Minibinder design against a BolA/IbaG family protein

The target is a BolA/IbaG family iron-sulfur metabolism protein from Bdellovibrionales.

Target sequence: MPENKNLFPEITDLGYNACSMTAEEMEKRLKATYPQSTVAVIDSRGDQHHFEIRIKAPELETKTLIERHQEIMSVFDKELKSGEIHALSIKTL

Starting binder sequence: GGVFVDYIDEDYPDYFFVMLDGRPYYVRLRGNRLRFLVAQPVSRRTRRRVRRYVLEFRRAMAQ

All structures and outcomes here are computed predictions, not laboratory measurements.

Trial 1. F4I changes a residue in the binder's first strand, where Phe4 rests against target His86, Ala87 and Leu88. The variant ranks lower, and the starting sequence remains the parent. The model cannot place it reliably, which suggests that branched isoleucine covers this surface less well than a flat ring.

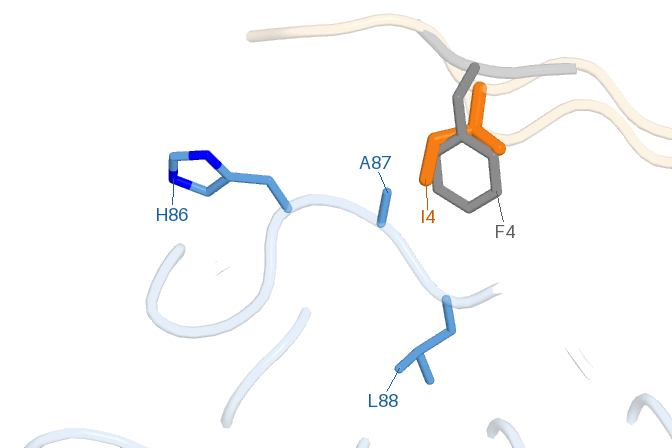
F4I overlaid on the parent pose near target His86, Ala87 and Leu88, with the old side chain gray, the new one orange and target residues blue. These views use one predicted model apiece and draw its polar contacts as dashes; the description keeps to bonds found in a majority of the models.

Trial 2. E10K/F17K/L37G alters binder Glu10, which grazes target Lys91; Phe17, a second-strand residue lying against His69 and Met73; and Leu37, a loop residue against Ile66. Predicted binding is weaker. No dependable pose emerges. Two hydrophobic side chains are gone and positive charge is added near a target lysine, so any of the three could be responsible.

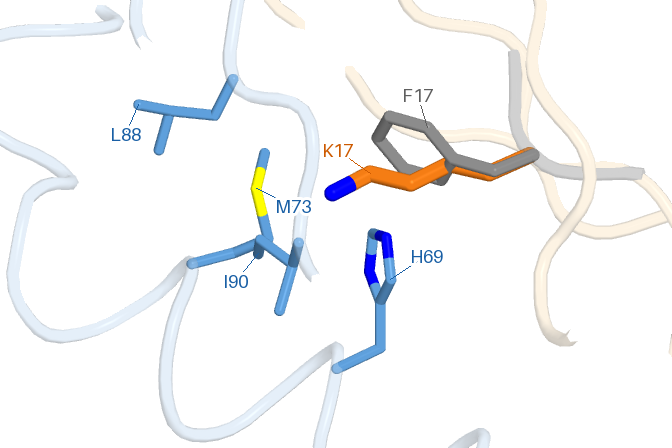
F17K overlaid on the parent pose, with target His69, Met73, Leu88 and Ile90.

Trial 3. L37Y on its own replaces the binder leucine that meets Ile66 on a target helix. This ranks lower than the parent sequence. Its placement is uncertain, perhaps because a long, polar-tipped ring fits against isoleucine less readily than leucine does.

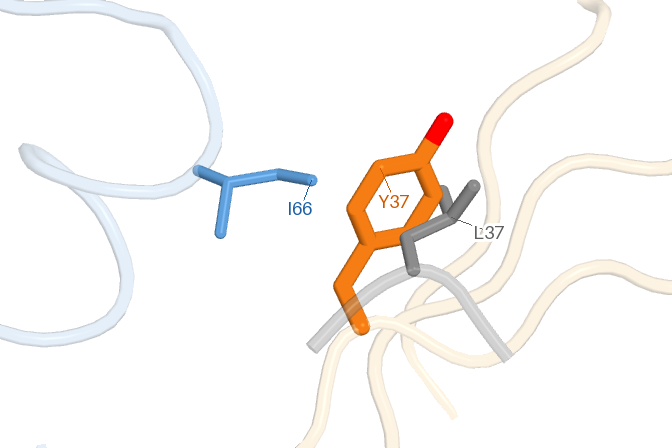
L37Y beside target Ile66.

Trial 4. V38I adds one carbon to a binder loop residue that only brushes target Ile66 and Gln70. Predicted binding is much stronger, and this becomes the parent sequence. Ile38 touches the same two residues just as lightly, so the contacts do not explain the gain.

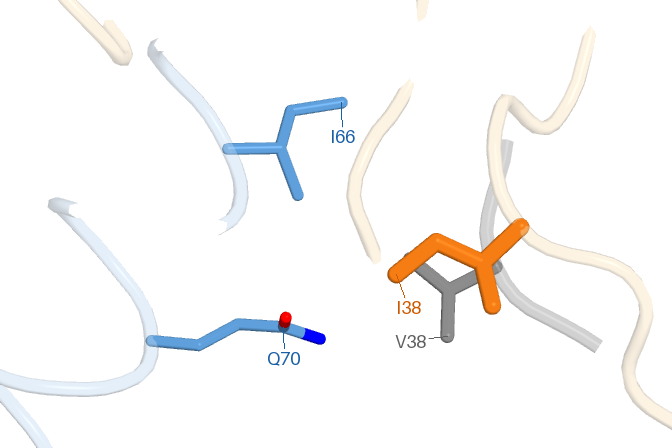
V38I with target Ile66 and Gln70.

Trial 5. I8S puts a small polar residue in the binder loop where Ile8 nestles against target Leu65 and His69. Predicted binding is sharply reduced. The binder no longer docks convincingly, probably because serine lacks the nonpolar bulk to cover Leu65.

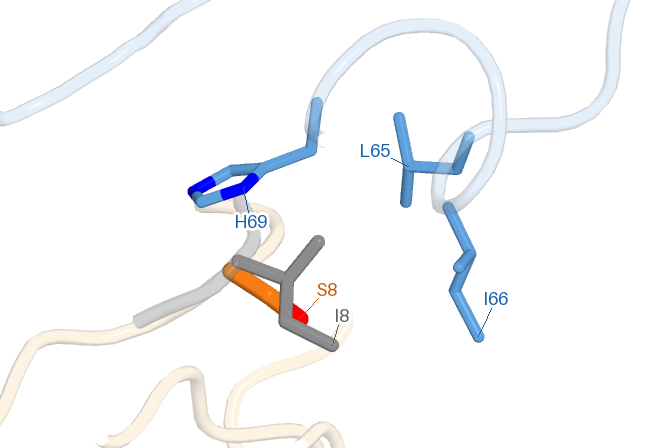
I8S overlaid on the parent pose, near target Leu65, Ile66 and His69.

Trial 6. Y26T acts on the binder's third strand, where Tyr26 lies across target Ile66, His69 and Gln70 and hydrogen-bonds to His69. The result ranks far lower, with no well-defined pose. Threonine retains a hydroxyl but is probably too short to deliver it to the histidine or to span the helix face.

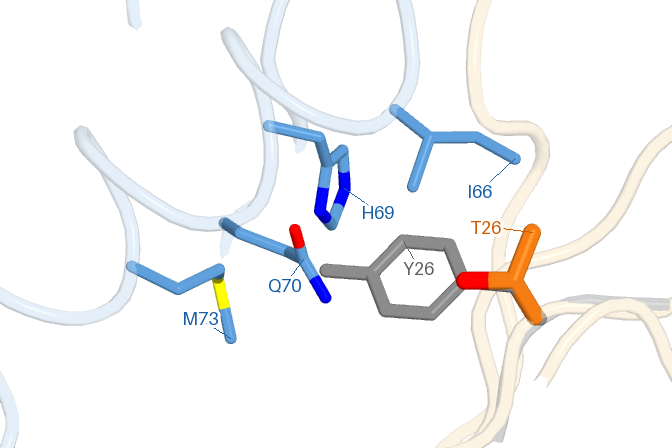
Y26T overlaid on the parent pose, with target Ile66, His69, Gln70 and Met73.

Trial 7. F17Y adds a hydroxyl to the binder ring that sits on target His69 and Met73. Predicted binding is much weaker. Tyr17 keeps both partners, while binder Phe4 trades contact with target Leu80 for Leu88. The cause is unclear, though the hydroxyl may be costly to bury and may nudge the binder out of position.

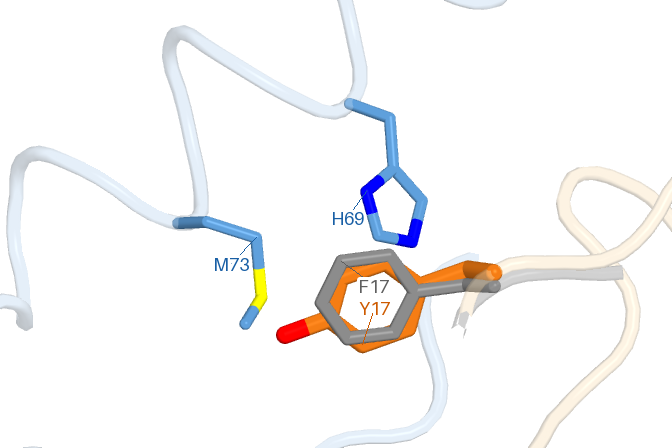
F17Y against target His69 and Met73.

Trial 8. M19R lengthens and charges a residue in the binder's second strand that makes only glancing contact with target Met73. Predicted binding is improved, and the mutation joins V38I in the parent sequence. Arg19 lightly touches target Leu80 and Lys81 instead. Its long stem may reach the leucine while its charge stays in water, but such faint contacts are thin evidence.

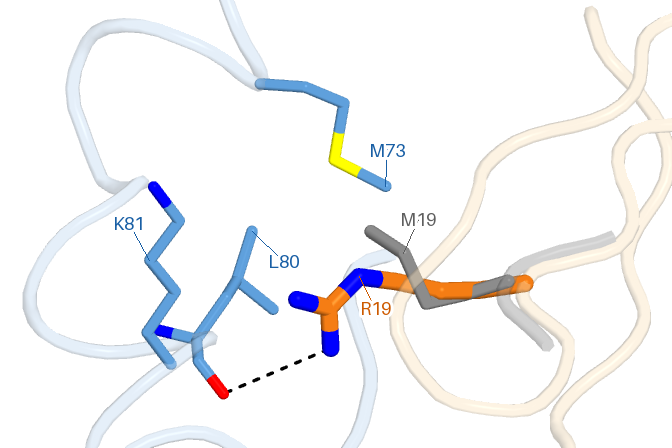
M19R with target Met73, Leu80 and Lys81.

Trial 9. Y26V substitutes a small, nonpolar strand-former for the binder tyrosine that covers target Ile66, His69 and Gln70. Predicted binding is far weaker than the parent's, and the pose is unresolved. Like threonine, valine presumably falls short of the helix, and its side chain cannot hydrogen-bond to His69.

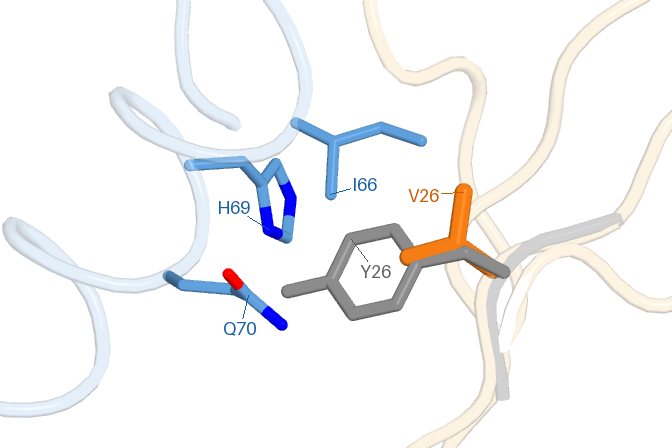
Y26V overlaid on the parent pose, near target Ile66, His69 and Gln70.

Trial 10. F4Y/L55K/M61E changes binder Phe4, which now contacts target Met73, His86 and Ala87, and two binder helix residues with no lasting target contact. The variant ranks higher, and all three mutations enter the parent sequence. Tyr4 keeps His86 and Ala87 and hydrogen-bonds to the backbone of target Leu88. Lys55 and Glu61 form no steady contacts, and binder Ile38 eases off target Ile66. The new bond is a plausible contributor, but its effect cannot be separated from the helix changes.

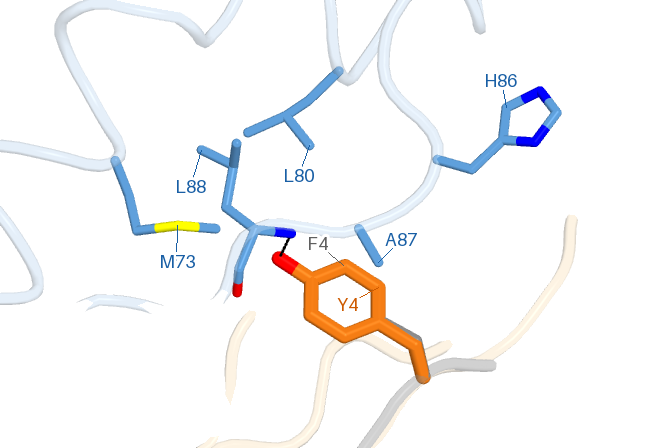
F4Y with target Met73, Leu80, His86, Ala87 and Leu88.

Trial 11. E10Q removes the charge from a binder loop residue that has no consistent target partner in the parent. Predicted binding is greatly reduced. Gln10 skims target Ser89 and Ile90. Binder Asp9 loses its salt bridge to target Lys91 and instead hydrogen-bonds to Thr92, including its backbone. Binder Tyr4 also loses target His86, while Ile38 regains Ile66. Glu10 may therefore help indirectly, by keeping the acidic loop oriented toward Lys91.

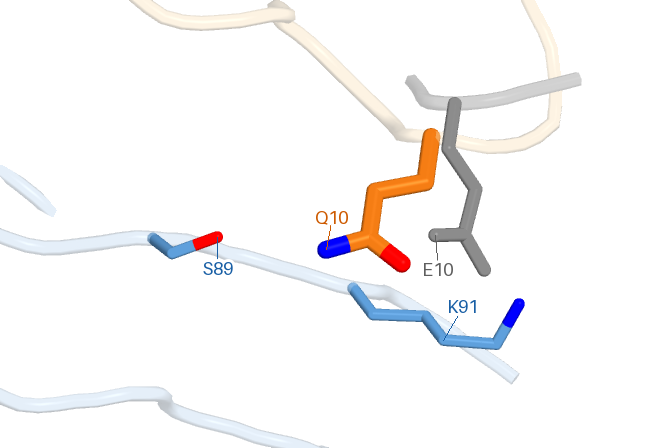
E10Q near target Ser89 and Lys91.

Trial 12. E10K/R19T/Y26M reverses the charge of binder Glu10, shortens Arg19, which now rests on target Leu80, and replaces Tyr26 on the Ile66, His69 and Gln70 patch. This combination ranks far lower, and no trustworthy complex is predicted. Earlier single mutations show that positions 10 and 26 are both sensitive, so the loss cannot be assigned to one change.

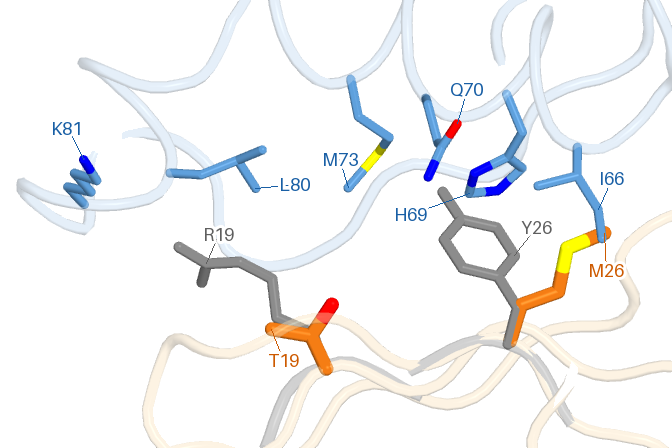
Y26M and R19T overlaid on the parent pose, with target Ile66, His69, Gln70, Met73, Leu80 and Lys81.

Trial 13. I38V restores the original valine where binder Ile38 grazes target Ile66 and Gln70. Predicted binding is essentially unchanged, and the parent keeps isoleucine. Valine makes the same light contacts. The large gain in trial 4 may have depended on the earlier sequence, or may partly reflect variation between predictions.

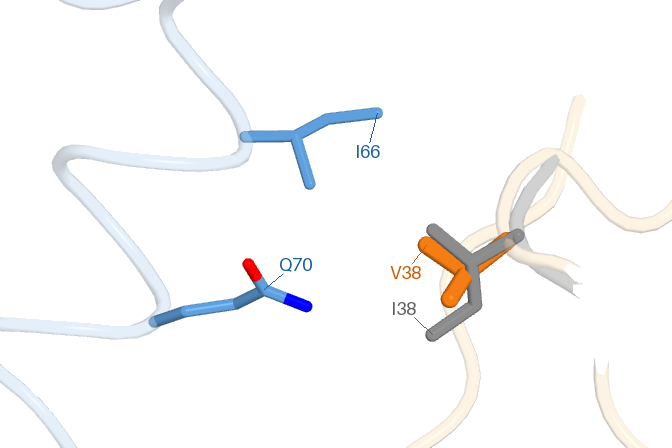
I38V beside target Ile66 and Gln70.

Trial 14. Y4N/R19K/I38V repeats that reversion while replacing binder Tyr4, which meets target His86, Ala87 and the Leu88 backbone, and Arg19, which lies on Leu80. Predicted binding is much weaker. Asn4 retains only a faint touch on Ala87, Lys19 just reaches Leu80, and Val38 still brushes Ile66 and Gln70. Since I38V alone is neutral, the thinner contacts at positions 4 and 19 are the likelier cause.

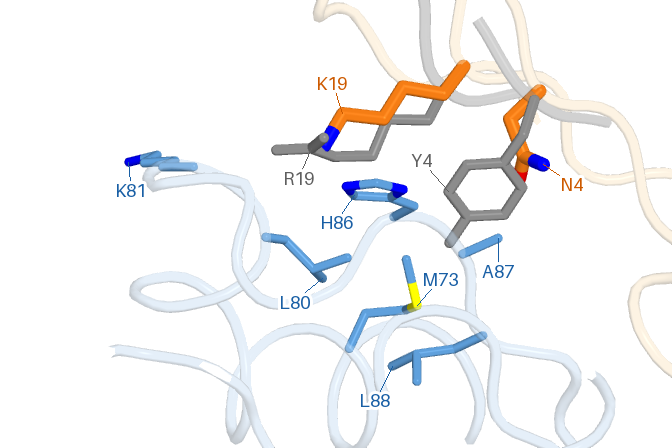
Y4N and R19K with target Met73, Leu80, Lys81, His86, Ala87 and Leu88.

Trial 15. Y26F removes only the hydroxyl from the binder tyrosine that lies along the target helix and hydrogen-bonds to His69. The variant ranks far below the parent sequence and has no settled pose. A ring alone appears insufficient. Together with the threonine and valine results, this suggests a need for a hydrogen-bonding group at tyrosine's reach.

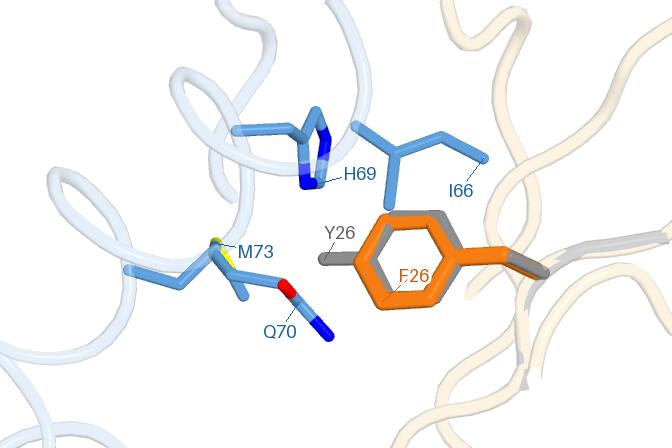
Y26F overlaid on the parent pose, facing target Ile66, His69, Gln70 and Met73.

Trial 16. D6Y/Y12F/Y26N changes binder Asp6, a first-strand residue that touches and hydrogen-bonds to target Ser89; Tyr12, a loop residue against Leu65; and Tyr26, the partner of His69. Predicted binding is strongly reduced, and the model cannot position the binder with confidence. Losing Tyr26 could be enough by itself, so this says little about the other two mutations.

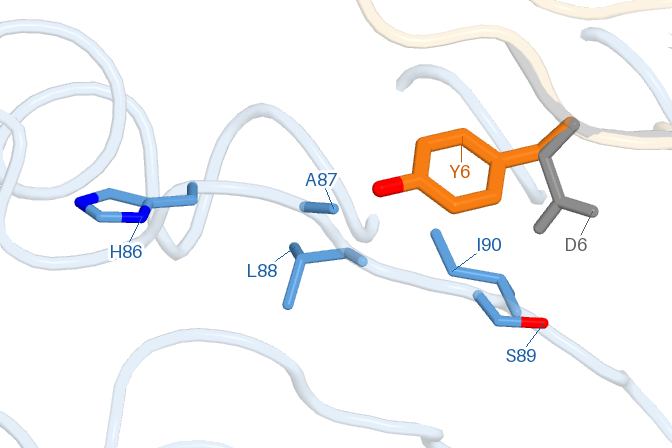
D6Y overlaid on the parent pose, along target His86, Ala87, Leu88, Ser89 and Ile90.

Trial 17. Y4A/D11L/R19Q removes the binder ring at target His86 and Ala87, the Asp11 carboxylate paired with target Lys91, and the arginine on target Leu80. Predicted binding is far weaker, with no reliable docked arrangement. Packing, a hydrogen bond and a salt bridge are all plausibly lost together, and their separate costs are unknown.

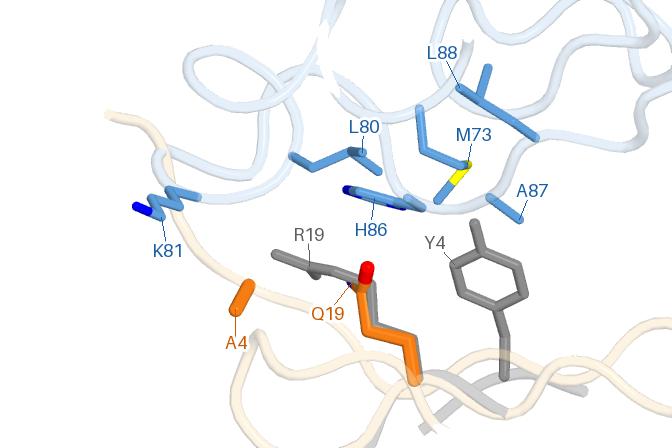
Y4A and R19Q overlaid on the parent pose, with target Met73, Leu80, Lys81, His86, Ala87 and Leu88.

The best design is the parent sequence from trial 10, carrying F4Y/M19R/V38I/L55K/M61E. It ranks far higher than the starting binder, and its interface is predicted with confidence.

Final binder sequence: GGVYVDYIDEDYPDYFFVRLDGRPYYVRLRGNRLRFLIAQPVSRRTRRRVRRYVKEFRRAEAQ

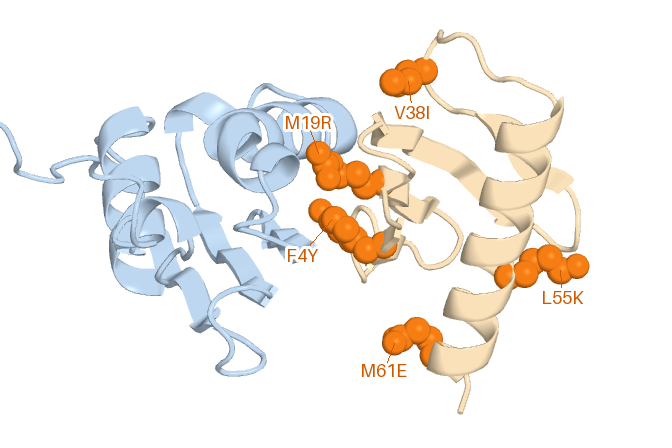
The whole final complex, with the target pale blue, the binder pale orange and side chains that differ from the start as orange spheres.

The predictions favor a binder that covers the target's helical face from Leu65 to Met73 with closely fitted side chains. Binder Tyr26 has the strongest support, apparently needing both ring and hydroxyl at target His69. Phenylalanine is preferred at binder position 17, against His69 and Met73, and aliphatic Ile8 and Leu37 suit target Leu65 and Ile66 respectively. Binder Tyr12 also covers Leu65 but is not tested alone.

Along the target segment from His86 to Lys91, the predictions favor an aromatic residue at binder position 4, with tyrosine able to bond to the Leu88 backbone. The best design also pairs binder Asp6 with target Ser89, and Asp9 and Asp11 with Lys91, while Glu10 seems to support that loop. Arginine is preferred to methionine at binder position 19, near target Leu80, and position 38 accepts isoleucine or valine in the final sequence. The predictions disfavor replacing Tyr26, putting serine at position 8 or tyrosine at 17 or 37, removing the ring at position 4, and neutralizing Glu10.